# Swapping side chains on a minibinder for a CT398-like coiled coil hairpin

The target is a CT398-like coiled coil hairpin domain-containing protein from Chloroflexota.

Target sequence: MSATLGLFRLQQVDRQIDRVRSQLDTIQKTLENDSELKQALHKAETTQKENHHALHEMKNAEAEVQAQKIKIEQTESSLYSGNVKNPKELQDLQMESASLKKHLVTLEERELEAMMKAESASAEYESAKTALELLQAKRGNEHKKLIEDKESLTKQLESLADEREASLAPIEVSLLQSYEELRKIKRGVAVSEIEDNACALCGTDINAAAQQNARKQIVYCPSCGRILFAR

Starting binder: DDISRLLDRIVKEIRAVVKEIYAPIRRLRRAIADDDDDDDDEEAEALQAEIDRLREQLKELFELKAEARRRRREAAIRAARS

Structure prediction before any mutation:
């Protein structure tokens, strides 16, 4: 699996994010002439973002607690299995188990705090959403469709952001930095697939050596400067 | 009105559980720090079980609160549409 494949997949997610953001911008411009509605939309958007963040933090804290519990179970299984007989190794396992259990208490406190923050953020979002929906009822149906689309796209954006975070894991930091810089310069398209022996974005012919090298390492299009991806 | 009273009771229970859970957490930390006493091991297991029970109770209370808020919001929107 090449590092360039990871960047190609990351770009697919980033392009979807860009499309959703463009659609949200169009809706926002249409709604800008209603200041009370605009304020309610802003509040709902702000609380939605905070709620999403708080829920993500809570899930991460819960995952950390569960992972630590699994480590403790594994360590105790080794300790009490009878398979480890060296007194030094048994002492090391006992010390490791005690250390893991001490850290678990800290993780559980952090999970509790994250649960309380997520509940508070959820309450704020629910209040803001209710106020927005009541205002929509007063305004009639012409704005209702736009507001529903905005809410749906905002949720889609949150899901795509989570997907992007997952897509970053296999990508080396220096390569990610190169991708991010190139994406800014090339209006969101930093990676170009090689199609029919050419750069798919600019059409420049890519010689056979460059195509082979693109499967092994990062290779740039000689014309447009984009990162070349070979399947 | 009945939904609002339910929400007040749920919030009160949530606050009570949060207040209750901190003491066993601190006691568990102490019990784990002294790991050469069999009575401490039994106490640690009991404290962990109590913490787990309270955490699950808190999760259930948050779910009940979310459902009650959803019902209240739906009722308010229906009233506004009438």
């Amino acid at each position: 699996m090449s590092a360039t494949l990871g960047l190609f997949r990351l770009q697919q997610v980033d392009r979807q994010i860009d499309r959703v953001r463009s659609q949200l911008d169009t809706i926002q411009k249409t709604l800008e002439n209603d200041s009370e509605l605009k304020q309610a939309l802003h509040k709902a958007e702000t609380t939605q973002k905070e709620n999403h963040h708080a829920l993500h933090e809570m899930k991460n804290a819960e995952a950390e607690v569960q992972a630590q519990k699994i480590k403790i179970e594994q360590t105790e299984s080794s300790l009490y299995s009878g398979n480890v007989k060296n007194p030094k190794e048994l002492q090391d396992l006992q010390m490791e188990s005690a250390s893991l259990k001490k850290h678990l208490v800290t993780l559980e406190e952090r999970e509790l705090e994250a649960m309380m923050k997520a509940e508070s953020a959820s309450a704020e979002y629910e209040s803001a959403k209710t106020a927005l929906e009541l205002l929509q009822a007063k305004r009639g149906n012409e704005h209702k469709k736009l507001i529903e689309d905005k809410e749906s796209l905002t949720k889609q954006l949150e899901s795509l952001a989570d997907e992007r975070e997952a897509s970053l894991a296999p990508i080396e930091v220096s390569l990610l930095q190169s991708y991010e810089e190139l994406r800014k310069i090339k209006r969101g398209v930093a990676v170009s697939e090689i199609e029919d022996n050419a750069c798919a974005l600019c059409g420049t012919d890519i010689n056979a050596a460059a195509q082979q090298n693109a499967r092994k390492q990062i290779v740039y299009c000689p014309s447009c400067g984009r990162i070349l991806f070979a399947r | 009105d009945d939904i609002s009273r339910l929400l007040d009771r749920i919030v009160k229970e949530i606050r009570a559980v949060v207040k209750e859970i901190y003491a066993p957490i601190r006691r568990l930390r102490r019990a784990i720090a002294d790991d050469d006493d069999d009575d401490d091991d039994e106490e640690a297991e009991a404290l962990q079980a109590e913490i787990d029970r309270l955490r699950e109770q808190l999760k259930e209370l948050f779910e009940l609160k979310a459902e009650a808020r959803r019902r209240r919001r739906e009722a308010a929107i229906r009233a506004a549409r009438s």

All structures here are computed, and every change in binding reflects how a model rates the variant's interface, with nothing measured.

## F62->L and R73->K

The first mutant pairs F62->L with R73->K, and the predicted effect is strongly negative. Both positions lie on the binder's second helix. F62 originally rests against the target's M115, M116 and E119, while R73 forms salt bridges with target E126 and E133. The model cannot place the mutant reliably, so its contacts are unknown and neither swap can be singled out.

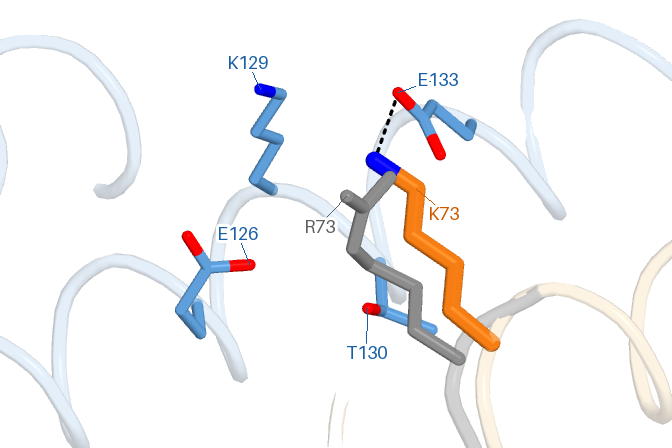
R73->K near target E126, K129, T130 and E133, with the old side chain gray, the new one orange and the target's residues blue. In every panel, a dashed line is a polar contact in that particular model; the text counts only contacts that most of the models share.

## I25->V

I25->V, on the binder's first helix, has a large negative predicted effect. Isoleucine lies against the target's E109, whereas the valine version has no dependable docked position. Valine is just one carbon smaller, which suggests that this spot needs isoleucine's full reach.

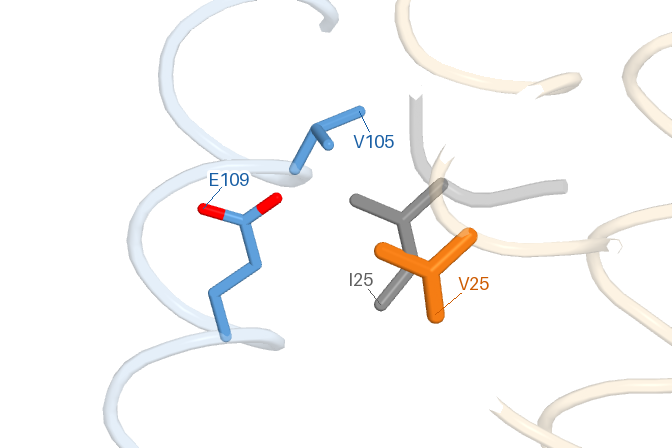
I25->V beside target V105 and E109.

## V18->F and R29->Y

With V18->F and R29->Y together, the predicted effect is negative. Phenylalanine meets the target's M116, as valine does. Tyrosine keeps arginine's contact with target V105 and adds K102, but cannot form the salt bridge to E109. The cost could come from either new ring or from the missing charge.

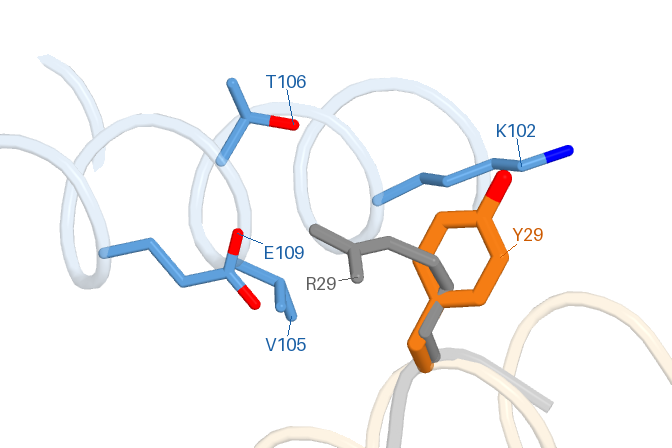
R29->Y among target K102, V105, T106 and E109.

## K59->I and A80->I

The predicted effect of K59->I with A80->I is positive. Position 59 gives up a salt bridge to the target's E62 and now just brushes M115. At the end of the second helix, A80 hardly reaches target L134, while isoleucine settles against L134 and A137. Binder R55 also loses its bridge to target E108.

Extra hydrophobic contact at position 80 is a plausible explanation, though neither swap is tested alone. Both go into the working design.

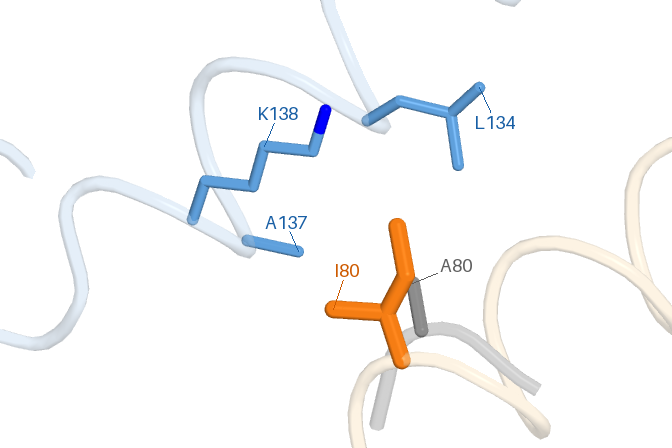
A80->I next to target L134, A137 and K138.

## V18->D and I32->E

Combining V18->D and I32->E gives a sharply negative predicted effect. The new residues keep the old neighbours: target M116 for position 18, and K101 and K102 for position 32. Glutamate forms no salt bridge with those lysines, however, and binder D52 loses its bridge to target K69. Partly burying charges in place of hydrophobic side chains is probably costly.

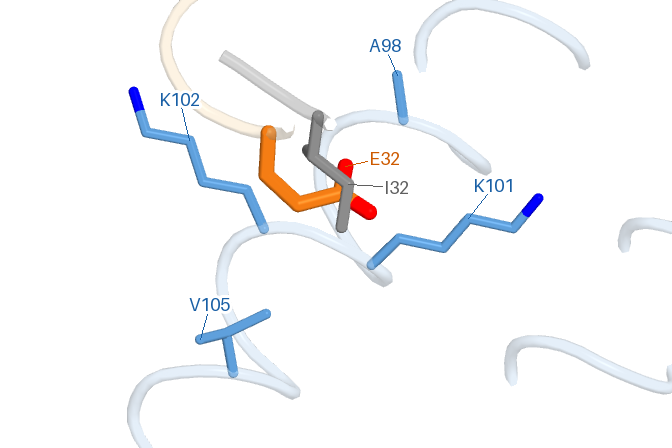
I32->E near target A98, K101, K102 and V105.

## D52->G and F62->V

For D52->G plus F62->V, the predicted effect is heavily negative. Glycine drops the salt bridge to the target's K69, and valine touches target E119 but no longer M115. Elsewhere, binder Q48 loses its hydrogen bond to target E108, and binder R69 its bridge to E119. Thinner packing, lost polar contacts and glycine's tendency to loosen helices may all contribute.

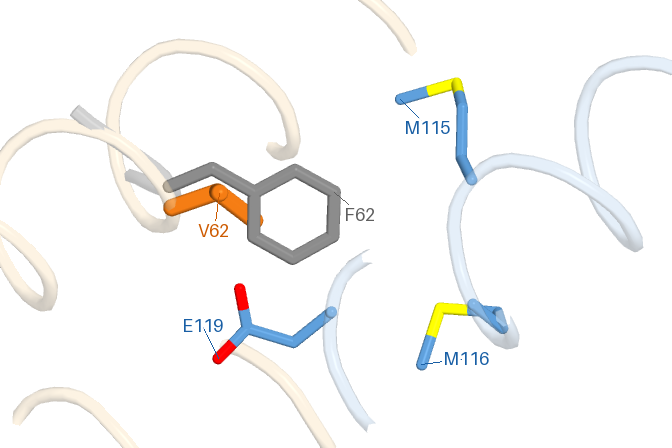
F62->V facing target M115, M116 and E119.

## R55->K

R55->K, on the second helix, has a positive predicted effect. In the working design, arginine bridges to the target's E111 and rests on M115. Lysine keeps these contacts, lies more closely against E111 and also bridges to E108, although the like-charged target K69 stays nearby. Binder I59 now meets M115 properly, while binder R69 loses its bridge to E119.

The slimmer lysine seems to fit better between the glutamates, and it joins the working design.

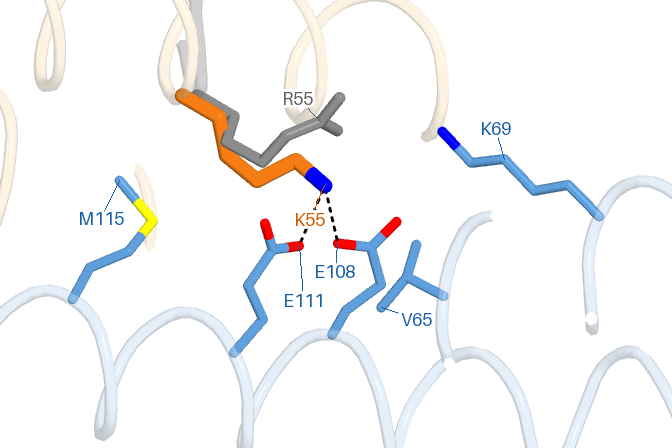
R55->K among target K69, E108, E111 and M115.

## I51->E and F62->Y

Making I51->E alongside F62->Y produces a large negative predicted effect. I51 only grazes the target's E108, and F62 sits on M115 and E119. No trustworthy complex emerges for the mutant. The new glutamate might repel E108, or tyrosine's hydroxyl might fit poorly, but there are no contacts to decide between these ideas.

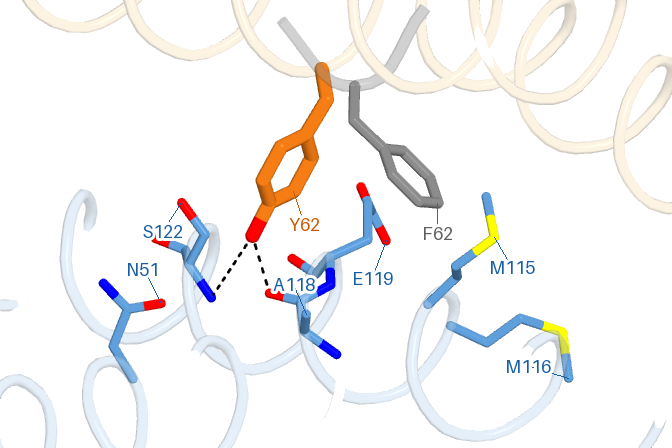
F62->Y near target M115, M116, A118 and E119.

## R73->F

The predicted effect is negative for R73->F. Arginine's salt bridges to the target's E126 and E133 give way to a ring lying against T130, E133 and L134. Binder I77 gains contact with L134, but I80 loses a backbone hydrogen bond to target N141. Added packing apparently cannot replace a positive charge beside these glutamates.

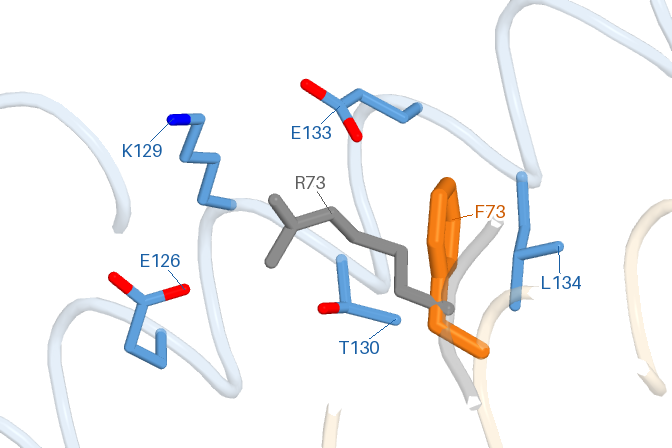
R73->F beside target E126, T130, E133 and L134.

## R70->A

R70->A is neutral in its predicted effect. The arginine only skims the target's E126, and alanine makes no lasting contact, so there seems to be little to lose. The working design keeps R70.

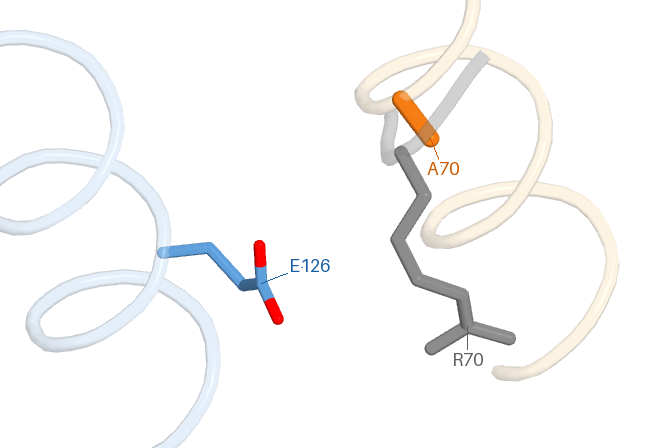
R70->A near target E126.

## E67->A

Swapping E67->A has a negligible predicted effect, and the swap is left behind. Neither side chain holds a contact with the target. Farther along, binder R81 approaches the like-charged target K144 and I80 loses its hydrogen bond to N141, without apparent consequence.

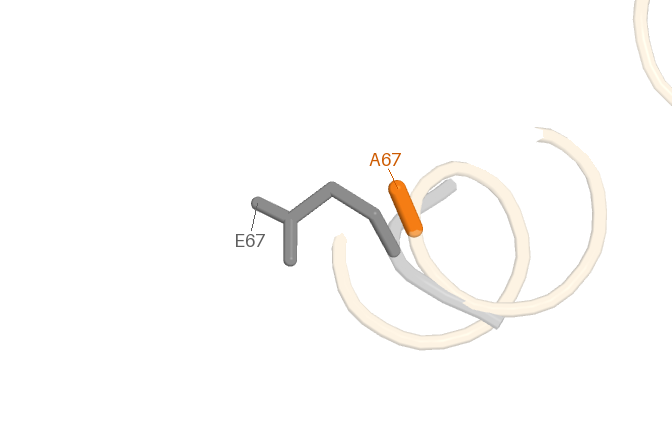
E67->A, with no target residue close enough to draw.

## R29->S

For R29->S, the predicted effect is neutral, and R29 stays. Serine still touches the target's V105 but gives up the salt bridge to E109. That bridge looks dispensable, so its loss is unlikely to explain the earlier V18->F and R29->Y result by itself.

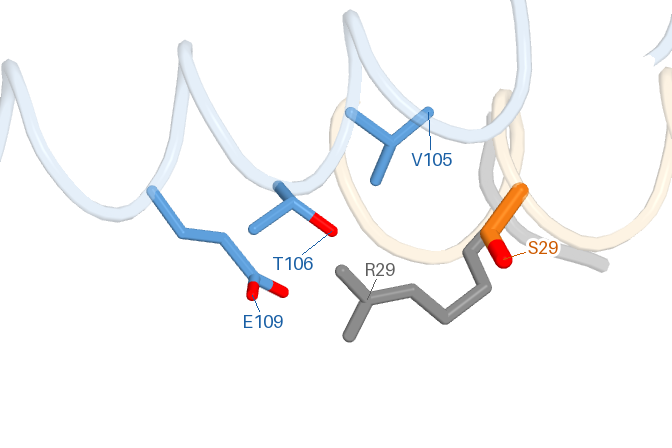
R29->S beside target V105, T106 and E109.

## K55->W

K55->W has a severely negative predicted effect. Lysine bridges to the target's E108 and E111 and leans on M115, but with tryptophan the model finds no convincing binding arrangement. A bulky, uncharged ring probably suits neither the space nor the acidic surroundings, in keeping with lysine's advantage over the larger arginine.

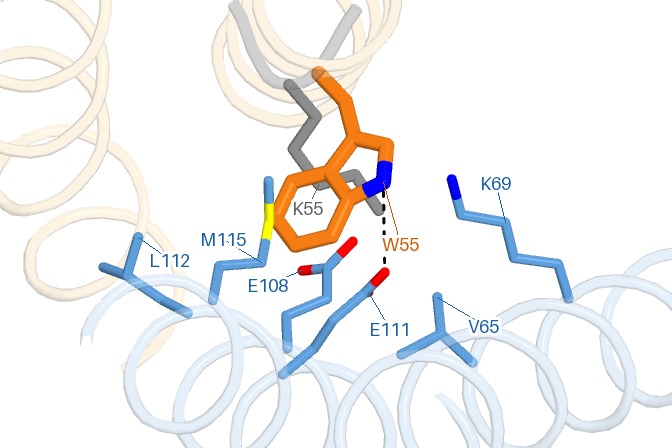
K55->W among target K69, E108, E111, L112 and M115.

## R73->K

On its own, R73->K has a neutral predicted effect and is not adopted. Lysine loses the bridge to the target's E126 but keeps the one to E133, along with the T130 contact. Since phenylalanine fares worse here, positive charge appears to be what matters. This also casts suspicion on F62->L in the first mutant, although the background has changed since then.

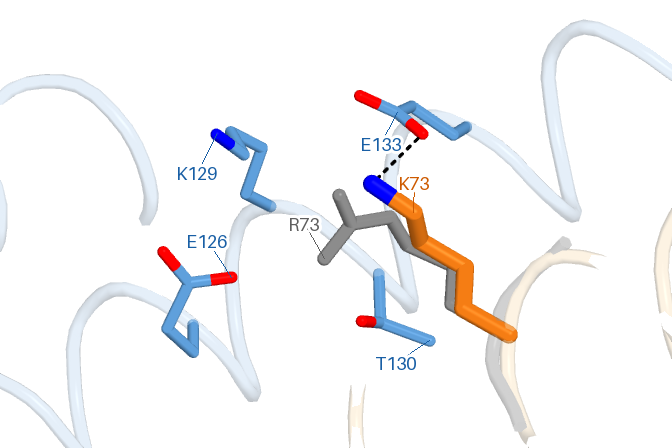
R73->K next to target E126, K129, T130 and E133.

## I51->V

The predicted effect of I51->V is negligible. Both side chains make only glancing contact with the target's E108, which may be why this trim is tolerated when the same one at position 25 is not. I51 remains.

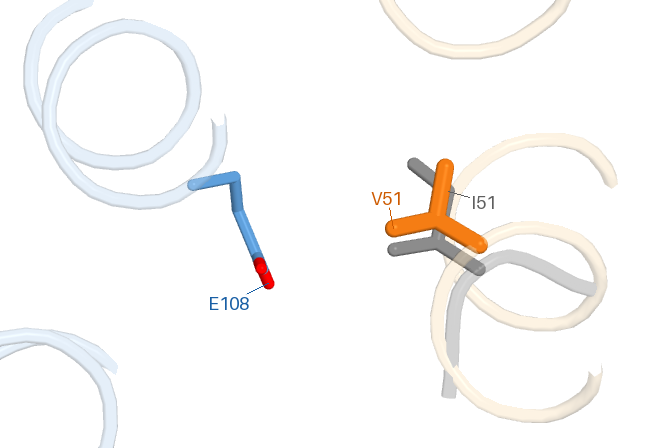
I51->V near target E108.

## V18->F and Y22->F

Together, V18->F and Y22->F give a neutral predicted effect, and neither is carried forward. F18 extends beyond the target's M116 to L112 and M115, while F22 rests on L112 as tyrosine does. Binder I59 loses its contact with M115, perhaps offsetting any gain. In this setting, a ring fits at position 18 and the hydroxyl at 22 seems optional.

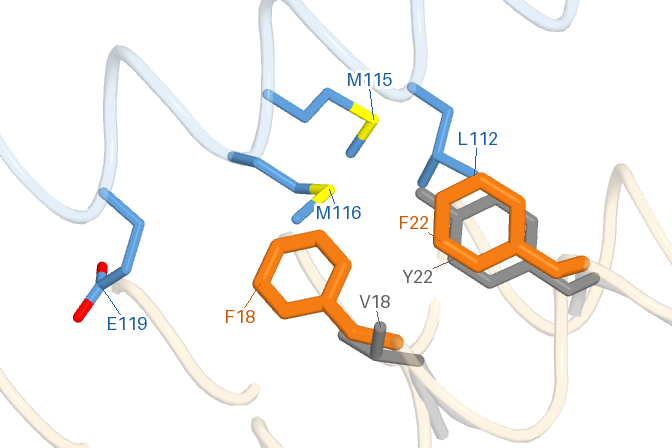
V18->F and Y22->F facing target L112, M115, M116 and E119.

## E50->Q

E50->Q comes with no appreciable predicted effect. Neither glutamate nor glutamine engages the target consistently, so the charge here probably matters little. The working design retains E50.

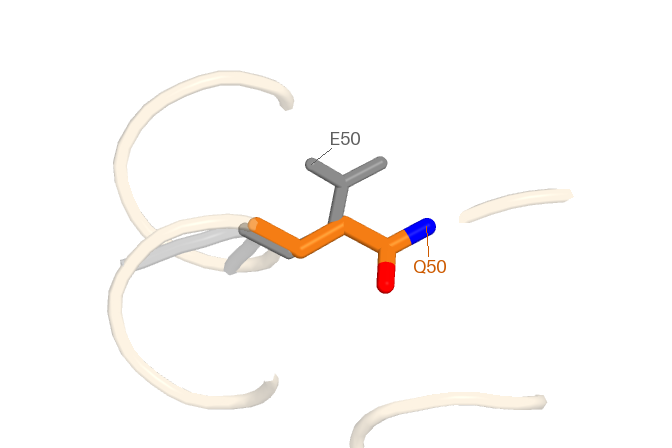
E50->Q, with no target residue near enough to show.

## K65->Q

With K65->Q, the predicted effect is neutral, and the swap is not kept. Binder K65's salt bridge to the target's E119 becomes a hydrogen bond, while binder R69 regains its bridge to that glutamate. The neighbour may be making up for the lost charge.

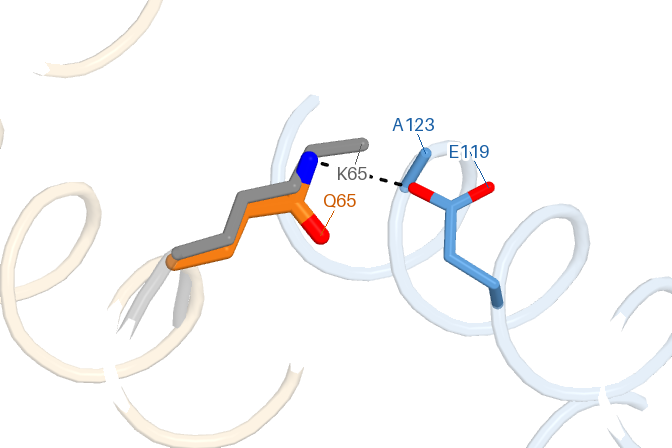
K65->Q beside target E119 and A123.

## What the predictions favor

The best design carries R55->K, K59->I and A80->I. Its interface is modelled with confidence, and its predicted binding is far better than the starting binder's.

Final binder: DDISRLLDRIVKEIRAVVKEIYAPIRRLRRAIADDDDDDDDEEAEALQAEIDRLKEQLIELFELKAEARRRRREAAIRAIRS

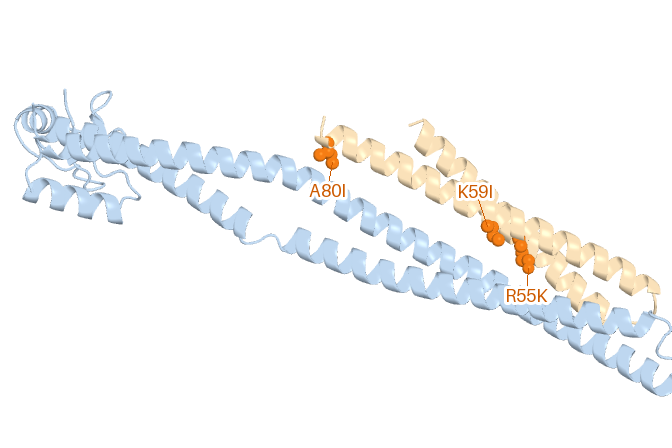
The final complex, with the target pale blue, the binder pale orange and the side chains that differ from the start as orange spheres.

The predictions favor hydrophobic side chains along the target's helical face. On the binder's first helix, V18, I21, Y22, I25, L28 and I32 cover the stretch from target K101 to M116, and I25 is sensitive even to a small trim. On the second, L58, I59 and F62 gather around target M115, while I80 reaches L134 and A137. Phenylalanine looks safest at 62: every mutant replacing it fares far worse, though each carries another swap too.

Positive charge is favored opposite the target's glutamate pairs. Lysine is the best residue tried at binder position 55, facing E108 and E111, and either arginine or lysine serves at 73, near E126 and E133. Binder positions 29, 50, 51, 65, 67 and 70 tolerate the single swaps tried.

The changes to avoid, by these predictions, are aromatic rings at 55 or 73, valine at 25, and acidic residues at 18 and 32 together. Removing D52, the partner of target K69, also looks risky, though that swap is never tested alone.